Sequence changes in a minibinder against thioredoxin reductase TcpT

Target, thioredoxin reductase TcpT: MADVLIIGDGPGGLSAALFLAKNDMDVTVFGQNKTFMHDAMLYNYLGIPEVTGTEFQEISRRQVEGFGSKILDVEVTEVETGGVEFSVSTAAGDKHQGKYLIVATGFEEALVEKLGLGTDSDNDDAIIADREGKTAVENLYVIGWLTRGQRTQAIISAGEGAAAALSILSTEAGRDVHDFDVVKEDGDDE

Starting binder: GSEEVLEEVAREYFDEDEEEQAEKFRELMRQLAKKFFGDDDDDDDESNKRYRRFFKKMAKVFKRFKEYVESKGFDVDDLTVEEIKQGMINAIV

Predicted structure:
């Protein structure tokens, strides 16, 4: 049983996984590396003047795995939301349980549509979620293109992934949480 | 199947005098559908809904890209399928 299941391995899903894994959550990402990122040259990701979408994805997946998140190369076929925990079924015949679920499937709407979440008819029927990606279903987050209609970009999705992750971490801690780092000094003994 | 759904979506988004654009769109959609959904072309209601959602989403992106290109004084008909693909991808990543 994982702490967080993440369906989708674009910038949103991977950004969420990064923040969660860095902060000791048990994270499983489901994704087959099938994103529009591989068809792009990014000139518009602030801080990176130019990078291919394929290189962006390679770096991001390595970064996420380096902090201990699992990325499973498998298609998700079903999600169950009515229990104490979420259950994700895969095309390989496996089932995975998690306390939290993040759906970041980009252009793929089949799974999220079955969840019966509210949609905004004035915004291309985008899934309704708050600023943190929270939906009306407890512990269920939807981020990225699914919530954006026409105004989607990789950098927005990555920011939404970080926001969803911090919301989960704060819920688990019972207080507001930031992602902290400490720079180690050379010569520390030990 | 996916081809019938693609013809339906193309008729919705392209007029009869836009046939060259419609054919470029259809060719691009066949490439992307193969990439993302594989070679299986199931002809049941769930599969057809999946194809329709995807093709409609991409048709809207094509429409926005076309409007942009024409607003700059260029003709989208002068672009190759690969140039259209790149422009559409830049609009969403």
């Amino acid at each position: 049983m994982a702490d967080v299941l993440i369906i989708g391995d674009g910038p949103g899903g991977l950004s969420a996984a990064l923040f969660l894994a860095k902060n000791d959550m048990d994270v499983t990402v489901f994704g087959q590396n099938k994103t529009f990122m591989h068809d792009a040259m990014l000139y518009n990701y602030l801080g990176i003047p130019e990078v291919t979408g394929t290189e962006f994805q390679e770096i991001s997946r390595r970064q996420v795995e380096g902090f201990g998140s699992k990325i499973l190369d498998v298609e998700v076929t079903e999600v169950e939301t009515g229990g104490v925990e979420f259950s994700v079924s895969t095309a390989a015949g496996d089932k995975h349980q998690g306390k939290y679920l993040i759906v970041a499937t980009g252009f793929e709407e089949a799974l999220v549509e079955k969840l019966g979440l509210g949609t905004d008819s004035d915004n291309d029927d985008a899934i309704i979620a708050d600023r943190e990606g929270k939906t009306a279903v407890e512990n269920l987050y939807v981020i990225g293109w699914l919530t954006r209609g026409q105004r989607t970009q990789a950098i927005i999705s990555a920011g939404e992934g970080a926001a969803a992750a911090l919301s989960i971490l704060s819920t688990e801690a019972g207080r507001d949480v930031h992602d902290f780092d400490v720079v180690k000094e050379d010569g520390d003994d030990e | 199947g996916s081809e019938e759904v693609l013809e339906e979506v193309a008729r919705e988004y392209f007029d009869e005098d836009e046939e060259e654009q419609a054919e470029k769109f259809r060719e691009l959609m066949r490439q992307l559908a193969k990439k993302f959904f594989g070679d299986d072309d199931d002809d049941d209601d769930e599969s057809n809904k999946r194809y329709r959602r995807f093709f409609k989403k991409m048709a809207k992106v094509f429409k926005r890209f076309k409007e942009y290109v024409e607003s700059k004084g260029f003709d989208v008909d002068d672009l190759t399928v690969e140039e259209i693909k790149q422009g559409m991808i830049n609009a969403i990543v």

All structures and effects described here came from computation, and none was measured in the laboratory.

1. The first mutant, K35->E + V61->I, left predicted affinity about the same. On the binder's second helix, K35 had formed a salt bridge with target D39, whereas the glutamate put like charges close together. On the third helix, I61 rested against target W145, which the smaller valine had only grazed. The added nonpolar contact may have offset the repulsion, or both effects may have been small. The starting design remained the parent.

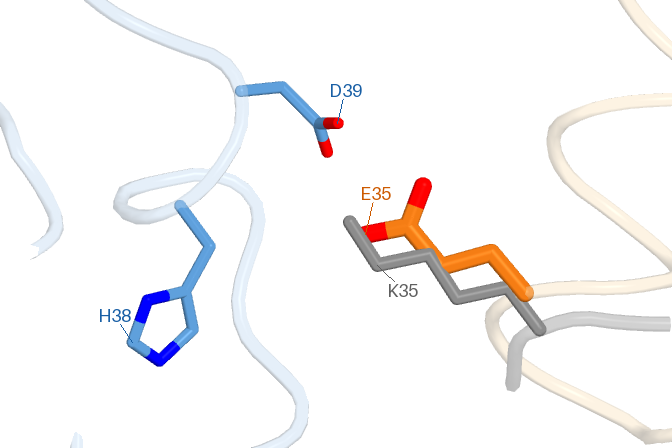
K35->E is shown near target H38 and D39, with the old side chain gray, the new one orange and the target's residues blue. The close-ups each come from a single predicted structure, whose polar contacts are dashed; the text counts only contacts that most of the models share.

2. With K35->N + I92->L, predicted affinity decreased. Asparagine reduced the salt bridge with target D39 to a neutral hydrogen bond. In the fourth helix, I92 had fitted against target F36, W145 and T152; leucine, which branches farther from the backbone, kept the aromatic partners but lost T152. Binder F37 also lost contact with target F107. Either change could have been responsible, and neither was kept.

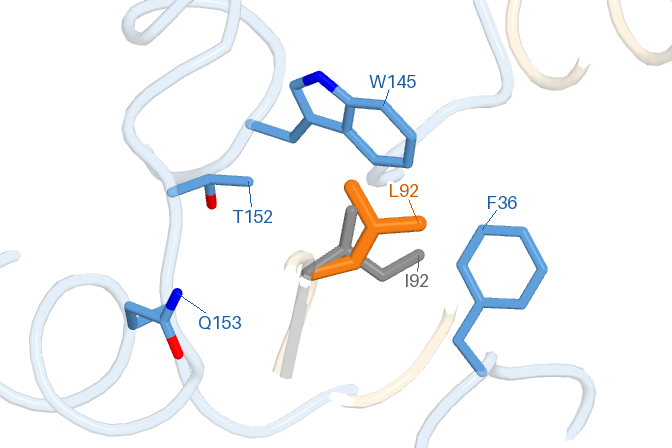
I92->L is shown with target F36, W145, T152 and Q153.

3. The modelled interface deteriorated with F54->W + I89->L. In the third helix, tryptophan preserved the contacts of F54 with target F36 and F107 and added a hydrogen bond to the F107 backbone. In the fourth, leucine kept target F36 and D39 but lost A40. Binder I92 gained target F107 as binder F37 lost it, and the salt bridge from binder R50 to target E108 broke. The altered shapes seemed to disturb more than the hydrogen bond repaid, and the parent stayed.

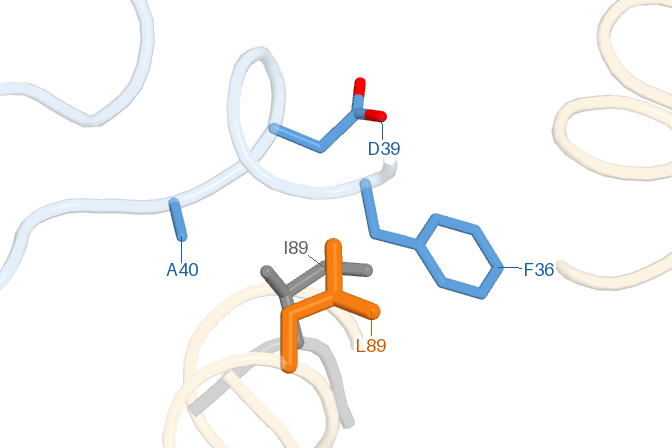
I89->L is shown with target F36, D39 and A40.

4. K57->M + I92->D was predicted to be very harmful. In the parent's third helix, K57 lay along target F107 and W145 and paired its charged tip with E109, while I92 covered target F36, W145 and T152. The mutant could not be placed reliably on the target, so its contacts were unknown. Methionine cannot form a salt bridge, and aspartate is costly to bury among aromatic rings; both were plausible causes. The mutant was discarded.

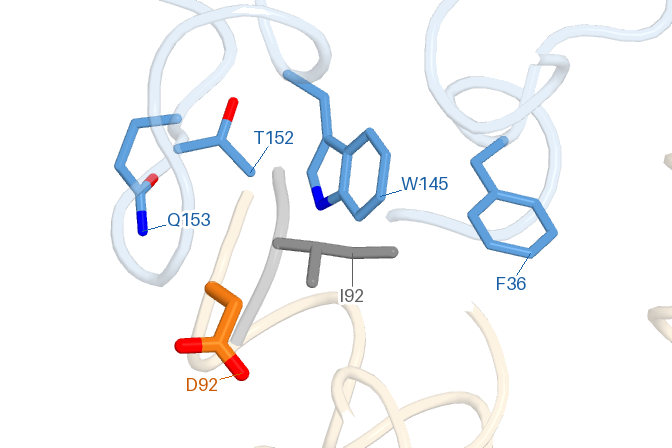
I92->D is shown with target F36, W145, T152 and Q153.

5. Predicted affinity increased with K60->R + N90->Q. Arginine retained the third helix's salt bridge with target D124 and also lay snugly against that residue, as its broad guanidinium group allows. Binder V61 settled onto target W145. Position 90, in the fourth helix, stayed marginal, with glutamine only brushing target Q153. The contacts pointed to arginine, although the changes were not separated. This mutant became the parent.

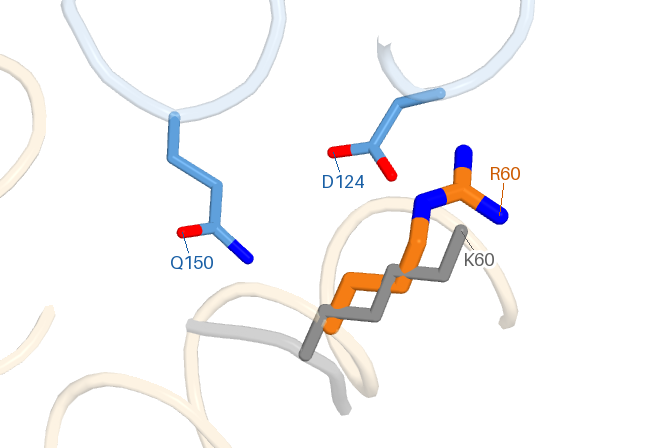
K60->R is shown with target D124 and Q150.

6. K49->L + R53->F, a turn apart on the third helix, improved the modelled interface. K49 had lacked a consistent partner, but leucine reached target A110 and E113. Phenylalanine gave up the salt bridge from R53 to target E113 and spread across E109, A110 and E113. Although acidic, this target helix offers an alanine methyl group and the carbon stems of its glutamates, which probably suited nonpolar side chains. Binder R60 also gained a salt bridge with target D125 and a hydrogen bond to the D124 backbone. Both changes were carried forward in the new parent.

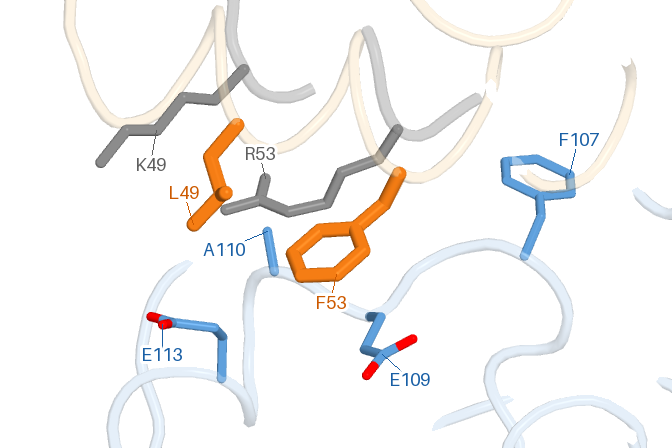
R53->F and K49->L are shown with target F107, E109, A110 and E113.

7. Predicted affinity decreased sharply with F36->L + Q90->F. The binder's F36, on the second helix, had nestled among target K34, T35, F36 and F107. Leucine lost T35 and offered no flat ring to the target's phenylalanines. At position 90, phenylalanine skimmed target Q153 much as glutamine had. The loss of the ring at 36 was the likelier cause, though the visible difference in contacts was modest for so large an effect. The parent was retained.

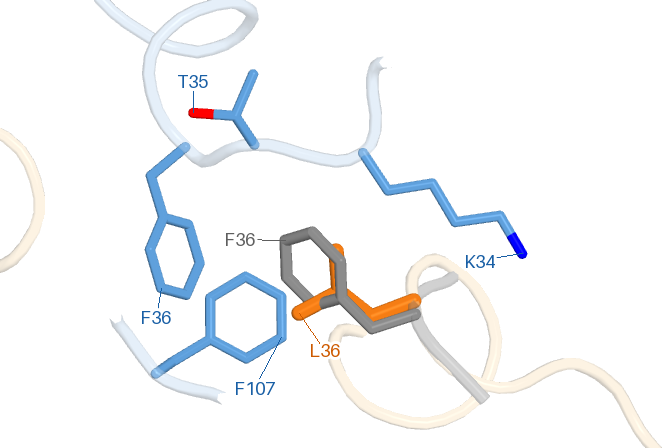
Binder F36->L is shown with target K34, T35, F36 and F107.

8. K85->E + I89->M, both in the fourth helix, was predicted to be harmful and was dropped. K85 had formed a salt bridge with target D39, and glutamate brought a negative charge beside that acid instead. Methionine kept target F36 and D39 but lost A40, just as leucine had in mutant 3. This suggested that the β-branched isoleucine fitted the site best, although repulsion at 85 could also have explained the result.

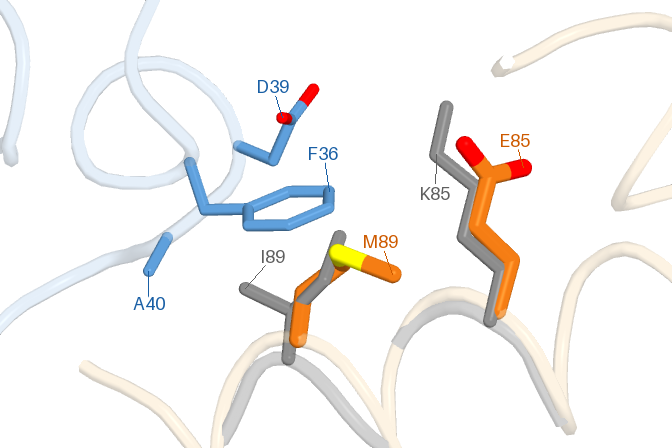
I89->M and K85->E are shown with target F36, D39 and A40.

9. For R60->K + A91->L, the modelled interface deteriorated. Lysine still touched target D124 but lost the salt bridges to D124 and D125 and the backbone hydrogen bond; arginine can address several acceptors at once more readily. Near the binder's C terminus, L91 lost the backbone hydrogen bond that A91 had made with target Q153, though binder Q90 acquired one. That exchange left position 60 as the more evident loss. The parent was unchanged.

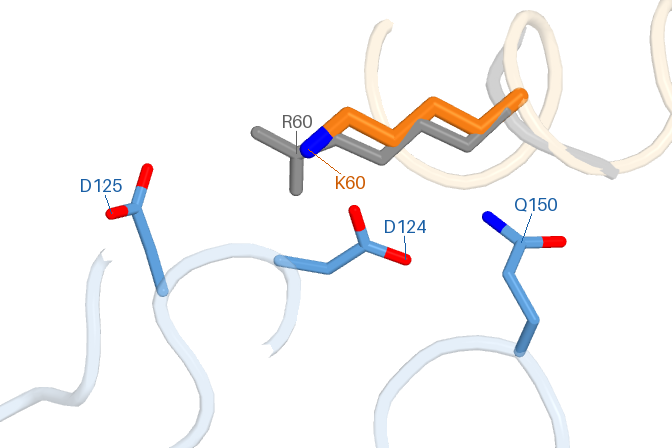
R60->K is shown with target D124, D125 and Q150.

10. The mutant K35->R + R60->H showed a decrease in predicted affinity. R35 kept the salt bridge with target D39 and added a hydrogen bond to the backbone of target T35, while binder F36 lost its contact with T35. Histidine, shorter than arginine and mostly uncharged, still leaned on target D124 but gave up the salt bridges and the backbone hydrogen bond. As with lysine, the loss of this polar network was the probable cause. Neither change was adopted.

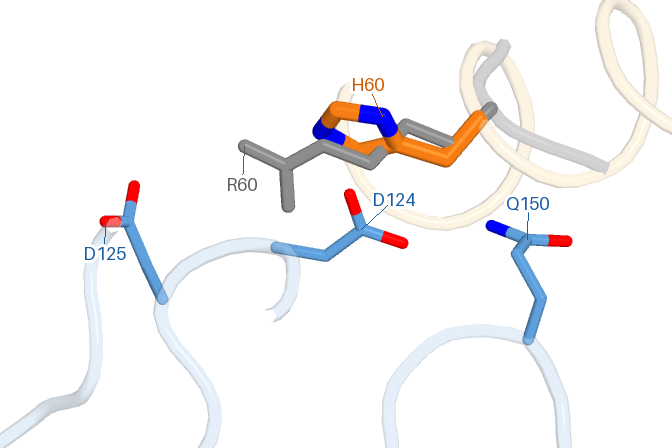
R60->H is shown with target D124, D125 and Q150.

11. With R50->E + K57->T, the modelled interface deteriorated severely. R50, on the third helix, had bridged target E75 and E108, whereas glutamate faced E75 with the same charge. Threonine still touched target F107 and W145 but could not pair with E109. Binder F36 and F37 lost target F107, which binder M58 and I92 now met, and binder L49 lost target A110. Removing positive charge opposite these glutamates apparently shifted the fit, and the parent stood.

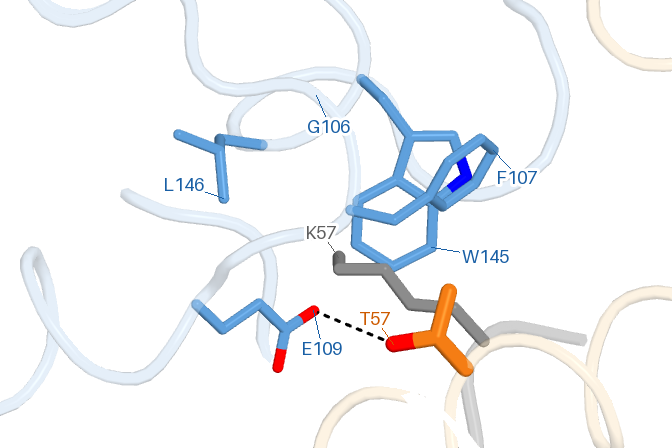
K57->T is shown with target G106, F107, E109, W145 and L146.

12. Q86->I + V93->M decreased predicted affinity and was not kept. Position 86, in the fourth helix, went from a glancing contact with target D39 to no persistent one. The terminal V93 had sat among target F36, M37, A40 and L42, its backbone hydrogen-bonded to that of A154. Methionine lost L42 and A154, making a backbone hydrogen bond with target N44 instead. Binder K85, A91 and I92 also lost their links to target D39, Q153 and T152, respectively, suggesting that the longer side chain displaced the end of the chain.

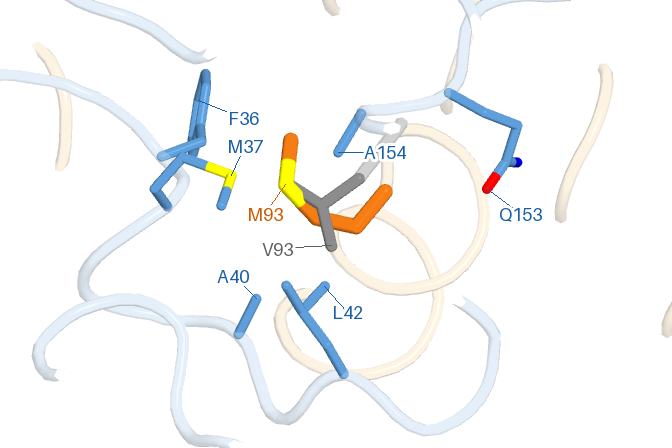
V93->M is shown with target F36, M37, A40, L42, Q153 and A154.

13. K35->R + R64->H was predicted to be harmless, with no clear gain, so the parent remained. R35 again paired with target D39 and bonded to the T35 backbone, while binder F36 again lost target T35. On the third helix, histidine rested against target Q150 as R64 had. The tolerance of R35 here strengthened the inference that R60->H had caused the decline in mutant 10.

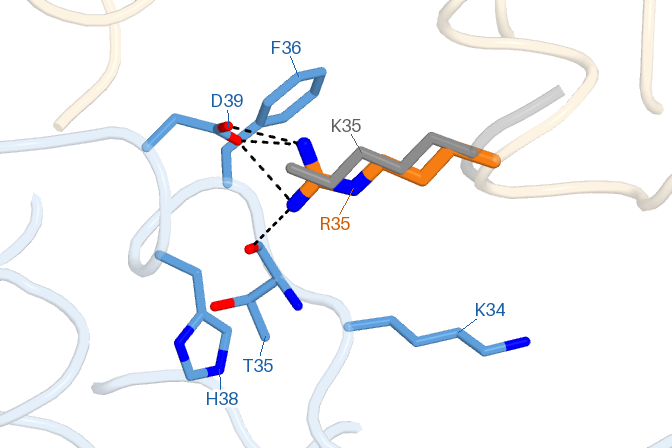
K35->R is shown with target K34, T35, F36, H38 and D39.

14. A large decrease in predicted affinity followed F37->R + I92->Y. Binder F37, on the second helix, had lain against target F107; arginine lost that contact and scarcely reached E108. Tyrosine kept target W145 and T152 and hydrogen-bonded to Q150, but left target F36, as did binder F54. A new polar bond, and a new contact from binder M58 to target W145, seemingly could not replace the cover over the target's phenylalanines. The mutant was set aside.

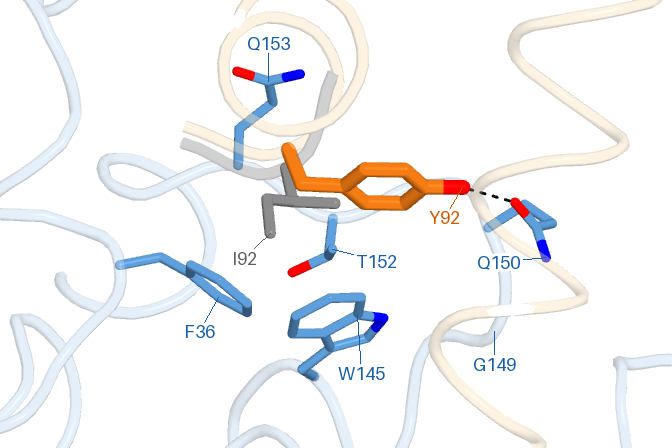
I92->Y is shown with target F36, W145, G149, Q150, T152 and Q153.

15. The modelled interface deteriorated greatly with F36->M + F37->G, which removed adjacent rings from the binder's second helix. Methionine retained only target F107, losing K34, T35 and F36. Glycine made no lasting contact and may also have loosened the helix. Farther away, binder L49, K85 and V93 lost target A110, D39 and L42, respectively, as though the rings had helped to seat the whole binder. The parent was kept.

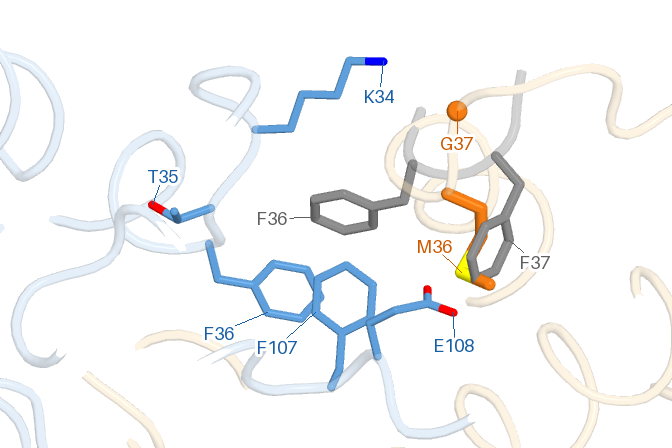
Binder F36->M and F37->G are shown with target K34, T35, F36, F107 and E108.

16. Predicted affinity was essentially unchanged by E46->M + R64->M, both on the third helix. Position 46 traded a salt bridge with target K114 for a nonpolar contact with A110, perhaps an even exchange. M64 lay against target Q150, as arginine and histidine had, so this contact appeared to need no charge. The changes were not carried forward.

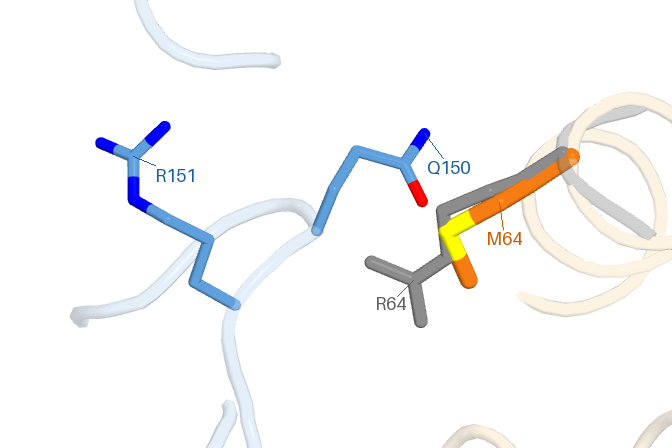
R64->M is shown with target Q150 and R151.

17. K35->H + F54->W was predicted to be strongly harmful. Histidine lost the salt bridge with target D39 and only grazed K34. Tryptophan kept target F107 but lost target F36, and the hydrogen bond seen in mutant 3 was absent. Binder F36, F37 and L49 lost target T35, F107 and A110, respectively. Since even glutamate at 35 had been tolerated in mutant 1, the bulky indole was the stronger suspect, though it was never tested alone. The parent was retained.

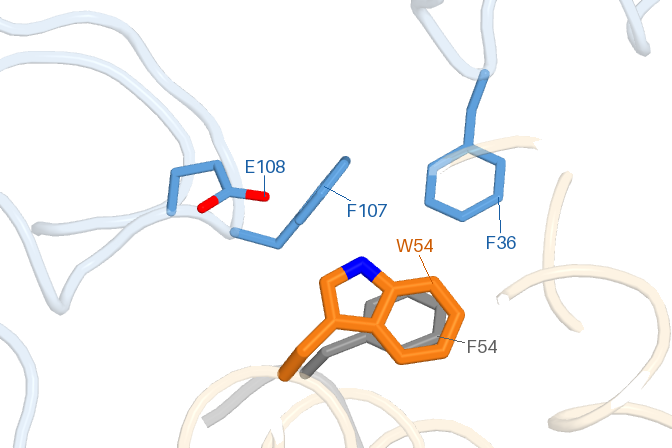
F54->W is shown with target F36, F107 and E108.

The best design was mutant 6, which carried K49->L + R53->F + K60->R + N90->Q. Its predicted affinity was far higher than that of the starting binder, and its interface was modelled with confidence.

Final binder: GSEEVLEEVAREYFDEDEEEQAEKFRELMRQLAKKFFGDDDDDDDESNLRYRFFFKKMARVFKRFKEYVESKGFDVDDLTVEEIKQGMIQAIV

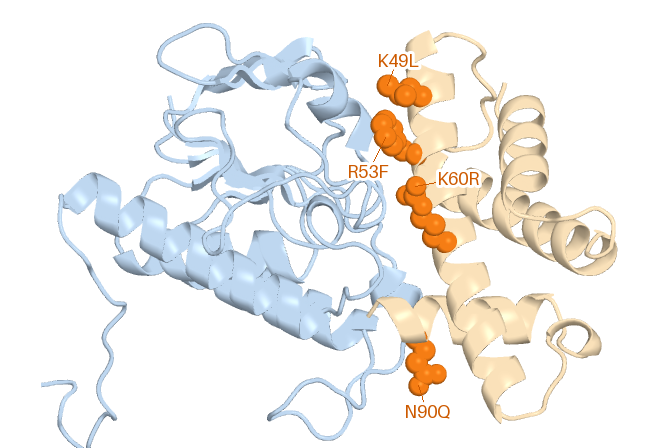
The final complex is shown with the target pale blue, the binder pale orange and the side chains that differ from the start as orange spheres.

The predictions favored close nonpolar cover of target F36, F107 and W145. On the binder, this meant phenylalanines at 36, 37 and 54, supported by L32, M58 and V61, and β-branched side chains at I89, I92 and V93, with the backbones of A91 and V93 bonded to target Q153 and A154. Leucine at 49 and phenylalanine at 53 suited the target surface around A110. The target's acids were best met by long basic side chains: R50 at E75 and E108, K57 at E109, R60 at D124 and D125, and K85 at D39. Binder positions 35, 46 and 64 appeared more permissive.

Because the changes came in pairs, these individual preferences were inferences. The models argued against removing or enlarging the central aromatic rings, placing a charged or bulky residue at 92, lengthening the side chain at 93, replacing R60 with lysine or histidine, and putting acids at 50 or 85. An extra hydrogen bond did not rescue predicted affinity when the surrounding nonpolar fit was disturbed.